The target is an N-acetyltransferase from a Chloroflexota bacterium: MNDTPGEGPRIVDAPDAGRYEARLDGQLVGFSEYRLRQDRIIFVHTVVLPEFEGRGFGSRLAAGALDDARARGLSVVPRCPFIAAYIRGHPAYADLVSGSAGEGPAQPAVD

The starting binder is a nanobody: QVQLQESGGGLVQPGGSLRLSCAASGTSSSLFFLGWYRQAPGKERELVASIFRNGKTNYAESVEGRFTISRDNVKNTLYLQMNSLKPEDTAMYYCRDFIENSWGQGTQVTVSS

The site lies mainly on the target's strands, where Phe31, Val47 and Leu49 offer a hydrophobic surface beside His45. Charged target residues surround it, including Arg19, Glu33 and Arg35 on strands and Arg37, Glu51 and Glu53 in loops. Both chains are numbered sequentially, without an antibody numbering scheme, and every replacement is in the binder. Each design is built from and compared with the best so far, called the reference. All structures and outcomes here are computed predictions that no measurement has verified.

## Design 1: F52Y

Phe52 in CDR2 rests against target Val47, Leu49 and Pro50. Adding a hydroxyl is predicted to be harmful. The binder can no longer be placed reliably, but a polar tip may suit this nonpolar patch poorly.

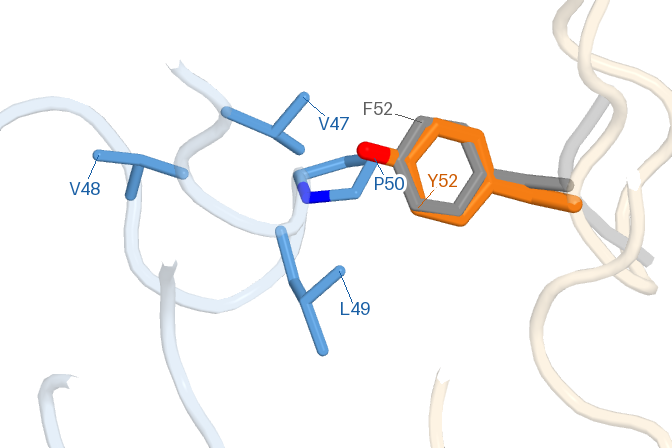
F52Y is shown with target Val47, Val48, Leu49 and Pro50 (old side chain gray, new orange, target blue). In every panel, a dashed line is a polar contact in that particular model; the text goes by what most predictions agree on, which may be fewer bonds.

## Design 2: K56I

Lys56 in CDR2 forms a salt bridge with target Glu53. Isoleucine is predicted to be harmless, though no improvement, so lysine stays. Ile56 makes no lasting contact, suggesting that the lysine's bridge contributes little.

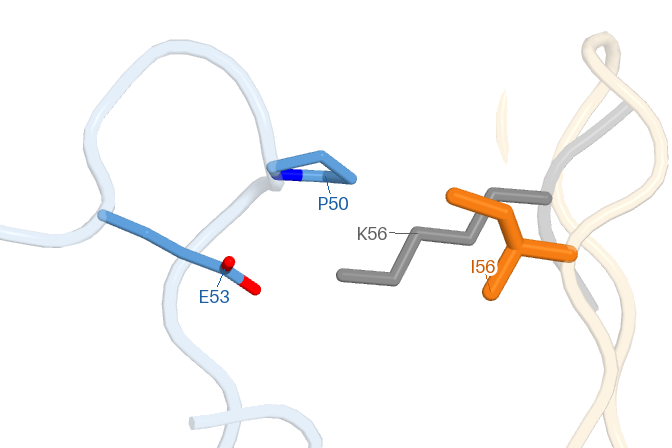
K56I is shown with target Pro50 and Glu53.

## Design 3: F52P+I99V

Phe52 and the CDR3 residue Ile99 both touch target Leu49. Shrinking both is predicted to be neutral, and the reference stands. Pro52 has no stable partner, and Val99 only grazes target Arg19, Leu28 and Leu49. Binder Phe32, Phe33 and Lys56 also lose interactions, so the contacts do not explain this tolerance.

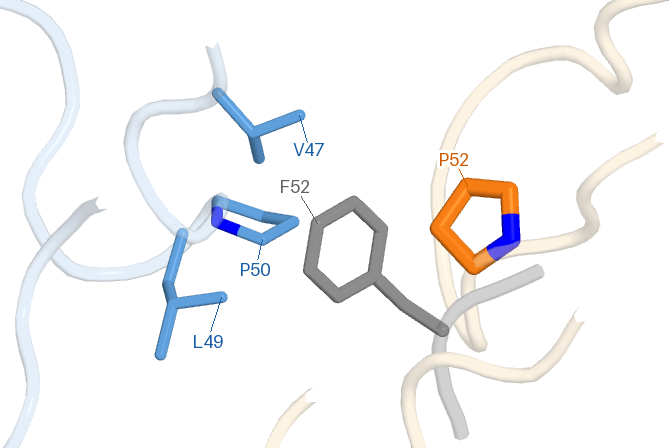
F52P is shown with target Val47, Leu49 and Pro50.

## Design 4: F52Y+F98Y

Phe98 in CDR3 lies against target Phe31 and His45 and makes a backbone hydrogen bond to target Arg19. Giving both it and Phe52 a hydroxyl is predicted to be harmful. No dependable complex emerges, and since F52Y is unfavorable alone, the effect of F98Y is unclear.

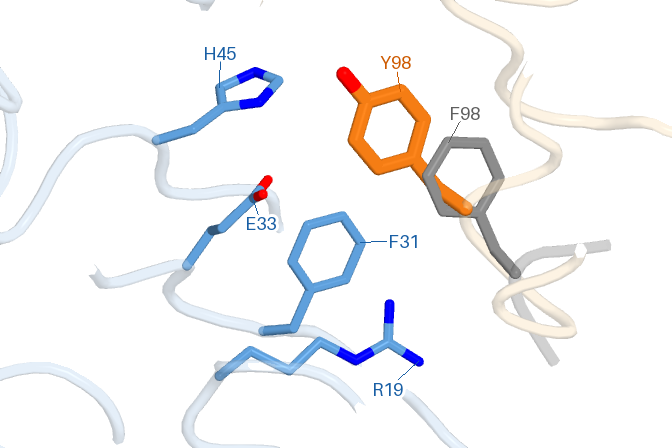
F98Y is shown with target Arg19, Phe31, Glu33 and His45.

## Design 5: I99V

This replacement alone shortens Ile99, which touches target Leu49. The predicted effect is harmful, and the binder's placement becomes uncertain. Why valine is tolerated alongside Pro52 but not here is unexplained.

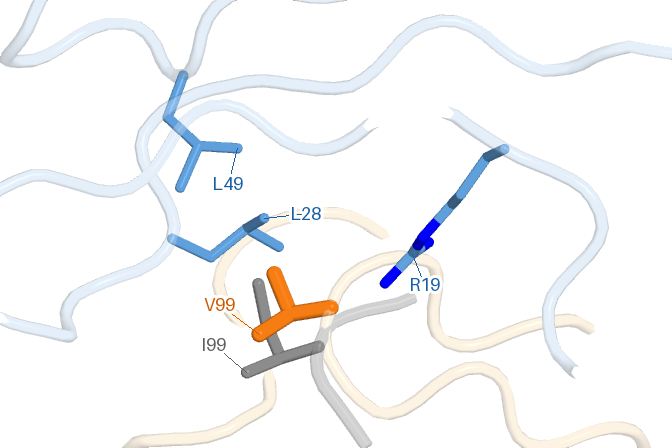
I99V is shown with target Arg19, Leu28 and Leu49.

## Design 6: K56R

Lys56, the partner of target Glu53, changes shape while keeping its charge. Arginine is predicted to be helpful and enters the reference. The salt bridge persists, perhaps with better geometry, because the guanidinium group reaches farther and offers more hydrogen bond donors.

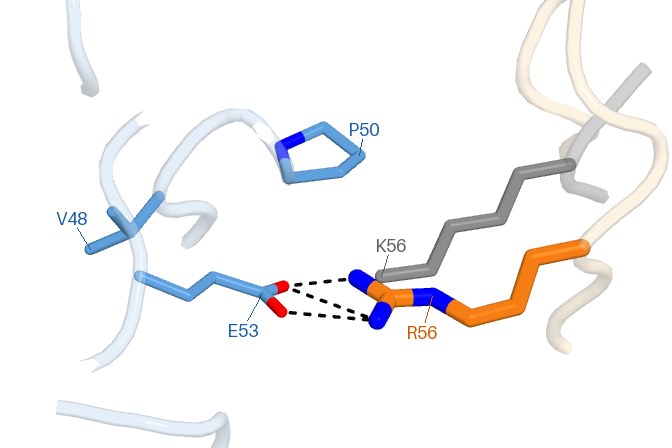
K56R is shown with target Val48, Pro50 and Glu53.

## Design 7: F52E+F98Y

Phe52, on target Val47, Leu49 and Pro50, becomes acidic, while Phe98, on target Phe31 and His45, gains a hydroxyl. The pair is predicted to be very harmful and yields no reliable complex. Burying a carboxylate on a nonpolar patch is a plausible cost, though its effect is not isolated.

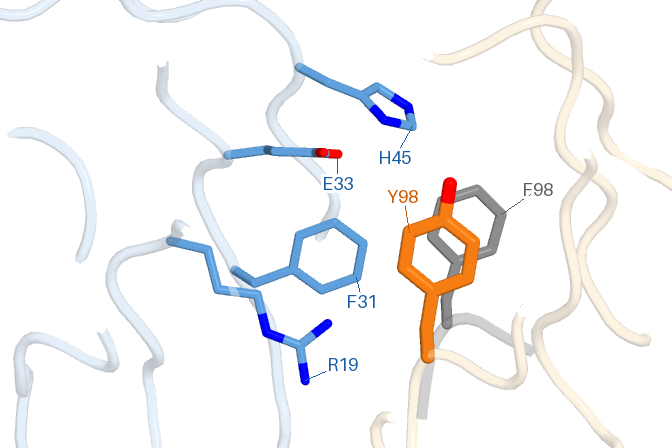
F98Y is shown amid target Arg19, Phe31, Glu33 and His45.

## Design 8: F52L+R96K

Arg96 in CDR3 pairs with target Glu33 and lies near the like charge of target Arg19. Making it lysine while Phe52 becomes leucine is predicted to be strongly harmful. The binding arrangement is unresolved. Charge and hydrophobicity are conserved, so shape may matter at either position or both.

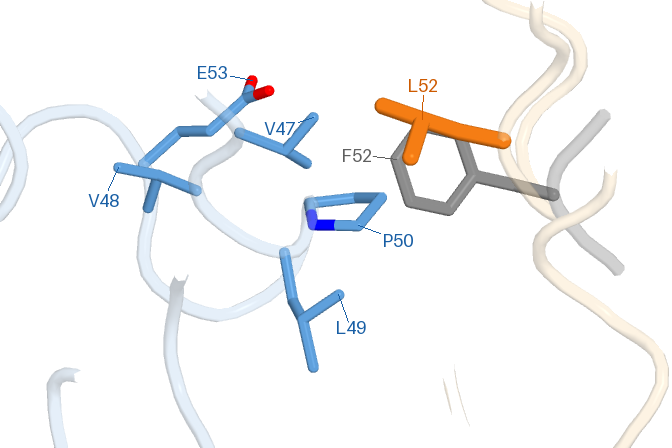
F52L is shown with target Val47, Val48, Leu49, Pro50 and Glu53.

## Design 9: F98I+I99P

In the current reference, Phe98 meets target Phe31 and His45, and Ile99 meets target Leu28 and Leu49. Replacing both is predicted to be very harmful, leaving no trustworthy placement. Proline lacks an amide hydrogen and, next to a branched isoleucine, might distort CDR3.

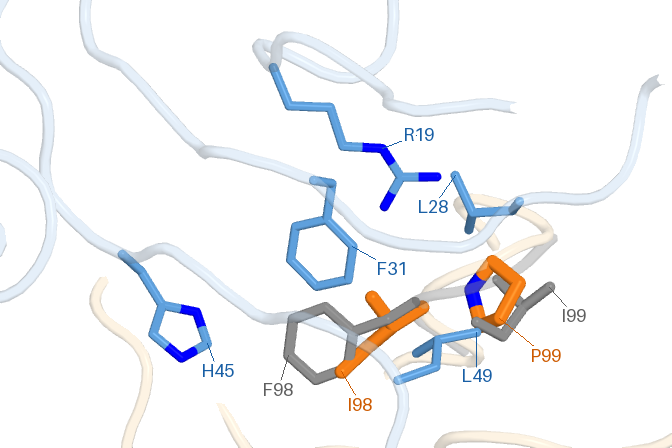
F98I+I99P is shown with target Arg19, Leu28, Phe31, His45 and Leu49.

## Design 10: F33Y

Phe33 in CDR1 sits against target Phe31 and Val47. Tyrosine is predicted to be very helpful, and this design becomes the reference. Tyr33 keeps both contacts and adds packing and a hydrogen bond with target His45, while binder Arg96 gains a hydrogen bond to the backbone of target Ala17. The hydroxyl probably pays because it finds a polar partner at the edge of the hydrophobic surface.

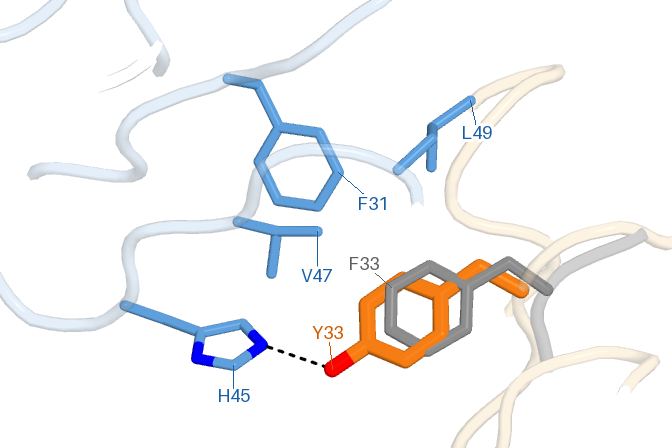
F33Y is shown with target Phe31, His45, Val47 and Leu49.

## Design 11: S50G

Ser50 in CDR2 only brushes target His45. Removing its side chain is predicted to be harmful. Gly50 makes no persistent contact, and its flexibility may loosen the support for CDR2.

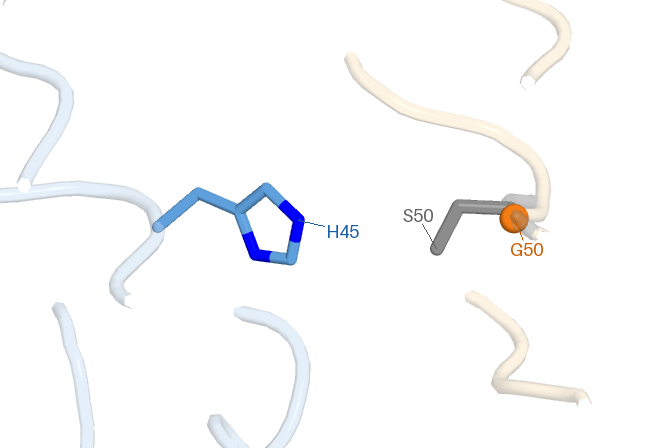
S50G is shown with target His45.

## Design 12: F32K+I99V

Phe32 in CDR1 now scarcely reaches target Glu51, while Ile99 lies against target Leu28 and Leu49. Together the replacements are predicted to be helpful, and both are carried forward. Lys32 forms a salt bridge with Glu51, and Val99 retains both leucine contacts. The new charge pair is a plausible reason, but F32K is not tested alone.

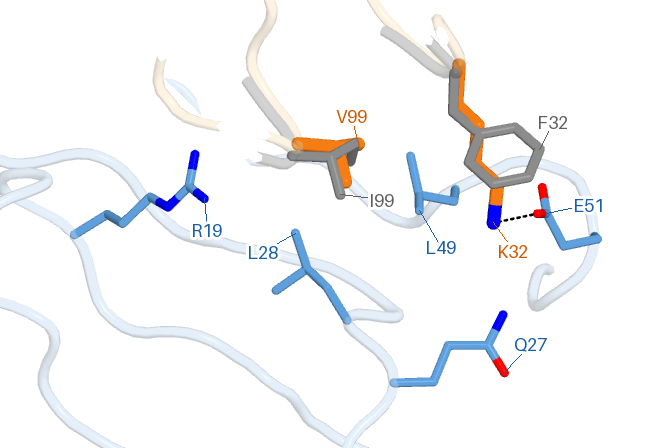
F32K+I99V is shown with target Arg19, Gln27, Leu28, Leu49 and Glu51.

## Design 13: F98L

The Phe98 ring contacts target Phe31 and His45. Leucine is predicted to be harmless but brings no gain, leaving the reference unchanged. It loses His45 yet keeps Phe31 and the backbone hydrogen bond to target Arg19, so aromaticity appears dispensable here.

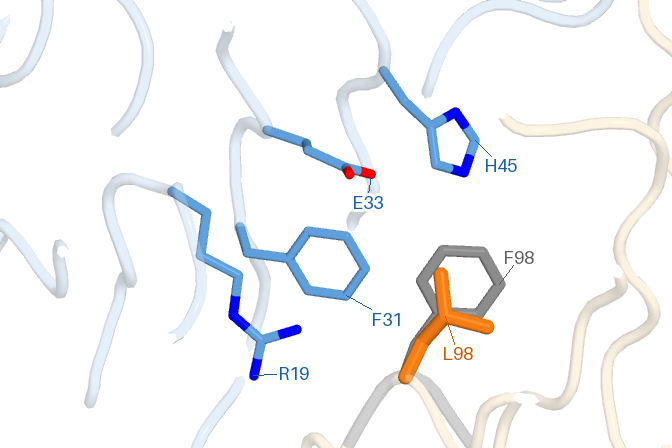
F98L is shown with target Arg19, Phe31, Glu33 and His45.

## Design 14: N101K

Asn101 in CDR3 rests on target Ala17. A lysine here is predicted to be harmful. It keeps that contact and bridges to target Glu21, but presses against target Arg19 and approaches target Arg23. Binder Arg96 also loses its bonds to target Ala17 and Glu33. Repulsion and these losses probably outweigh the new bridge.

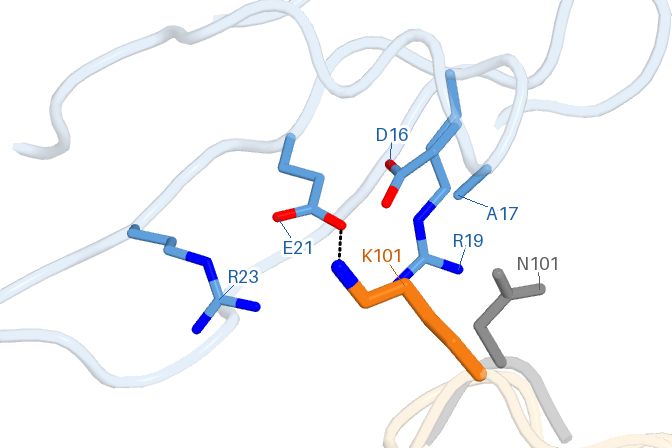
N101K is shown with target Asp16, Ala17, Arg19, Glu21 and Arg23.

## Design 15: N58Y

Asn58 in CDR2 lightly touches target His45 and Gln107. The predicted effect of tyrosine is neutral, so it is not adopted. Its ring settles against His45, but the extra contact apparently brings no net benefit.

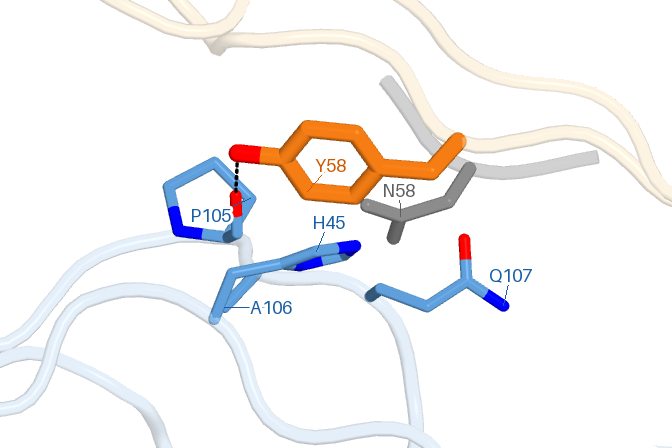
N58Y is shown with target His45, Pro105, Ala106 and Gln107.

## Design 16: K32R+F52W

Lys32 pairs with target Glu51, and Phe52 covers target Val47, Leu49 and Pro50. Enlarging both is predicted to be harmful. Each keeps its partners, but binder Val99 loses Leu49, suggesting that added bulk at one or both positions disturbs neighboring packing.

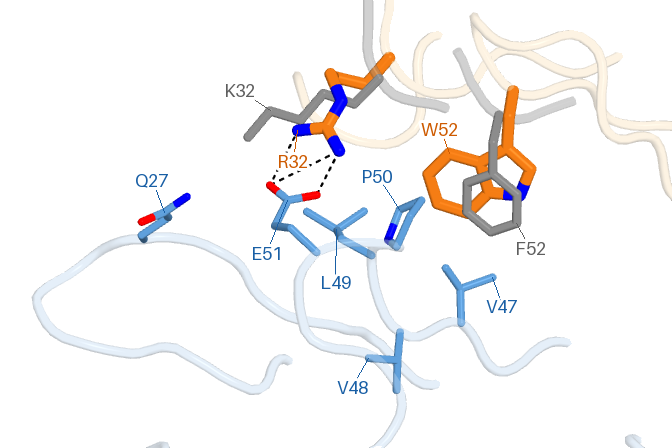
K32R+F52W is shown with target Gln27, Val47, Val48, Leu49, Pro50 and Glu51.

## Design 17: F52I

Phe52 alone now trades its ring, which spans target Val47, Leu49 and Pro50, for a branched chain. This is predicted to be very harmful. Ile52 reaches only Pro50, and binder Val99 loses target Leu28. Lost packing may contribute, but cannot be the whole reason, since proline is tolerated with even less contact in design 3.

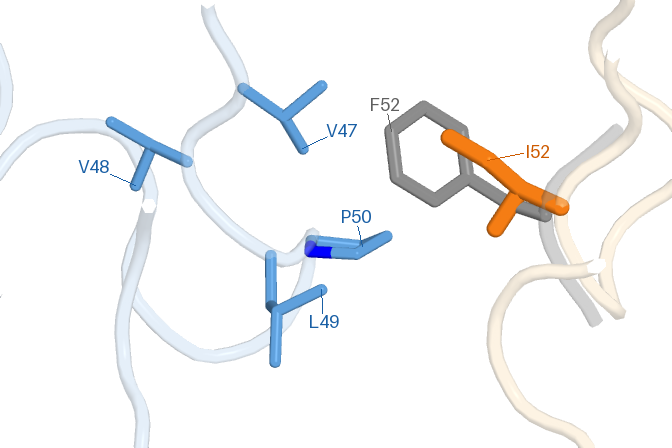
F52I is shown with target Val47, Val48, Leu49 and Pro50.

## Design 18: Y33F

Tyr33 hydrogen bonds to target His45. Reverting to phenylalanine is predicted to be strongly harmful. The ring still contacts target Phe31, His45 and Val47, but the hydrogen bond disappears, as does the one from binder Arg96 to target Ala17. This points to the hydroxyl as the source of tyrosine's advantage.

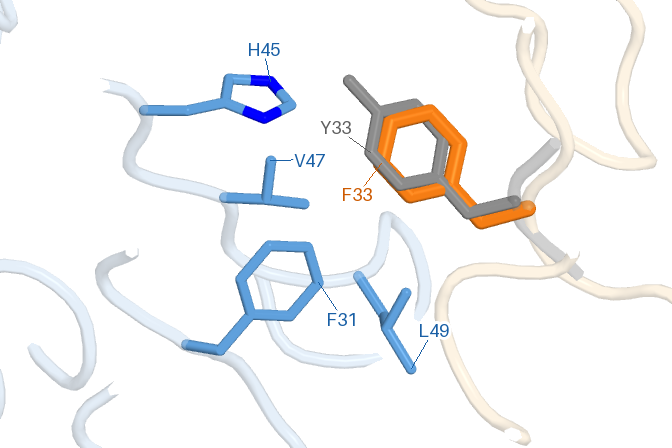
Y33F is shown with target Phe31, His45, Val47 and Leu49.

## Design 19: S50T+N101S

Ser50 skims target His45, and Asn101 lies against target Ala17. The combined replacement is predicted to be harmful. Thr50 gains no contact, and Ser101 only grazes target Ala17 and Arg19. Binder Arg96 loses its bond to Ala17, and binder Val99 leaves target Leu49. CDR3 may sit less snugly, though neither replacement can be singled out.

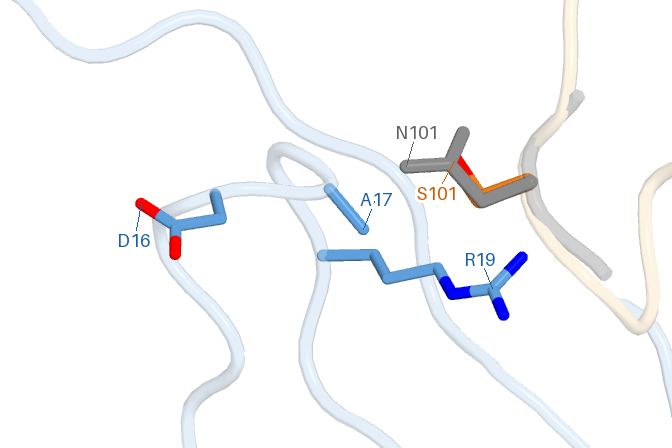
N101S is shown with target Asp16, Ala17 and Arg19.

## What the target asks of a binder

The best overall is design 12, which carries F32K+F33Y+K56R+I99V and is predicted to be far better than the start, with a confidently modelled interface: QVQLQESGGGLVQPGGSLRLSCAASGTSSSLKYLGWYRQAPGKERELVASIFRNGRTNYAESVEGRFTISRDNVKNTLYLQMNSLKPEDTAMYYCRDFVENSWGQGTQVTVSS

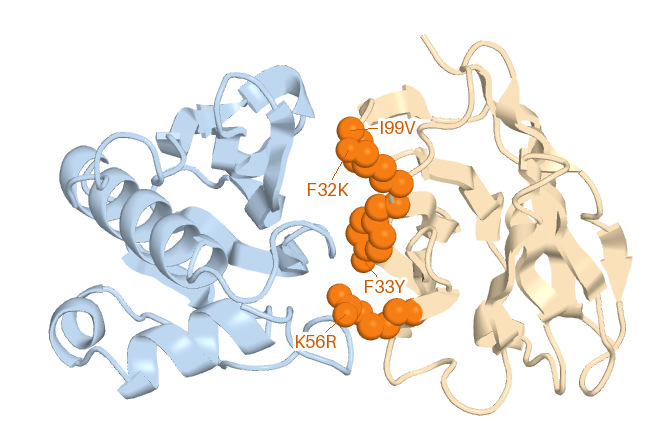
The final complex is shown with the target pale blue, the binder pale orange and side chains that differ from the start as orange spheres.

The predictions favor a hydrophobic center with well-placed polar partners. The clearest preference is tyrosine at binder position 33, covering target Phe31 and Val47 while hydrogen bonding to target His45. Nothing tried improves on binder Phe52 over target Val47, Leu49 and Pro50. Binder position 98 accepts phenylalanine or leucine, and position 99 suits a branched aliphatic residue, although valine's effect depends on the accompanying replacements.

At the rim, the predictions favor binder Lys32 and Arg56 opposite target Glu51 and Glu53, and retain binder Arg96 opposite target Glu33. The binder's framework adds contacts that are never varied: Tyr37 with target Glu33, Glu44 with target Arg35 and Arg37, Arg45 with target Arg35, and Leu47 with target His45.

The predictions disfavor glycine at binder position 50, tyrosine or isoleucine at 52, and a positive charge at 101 beside the target's arginines. They also advise caution with any replacement that adds a contact at the expense of those CDR3 already makes.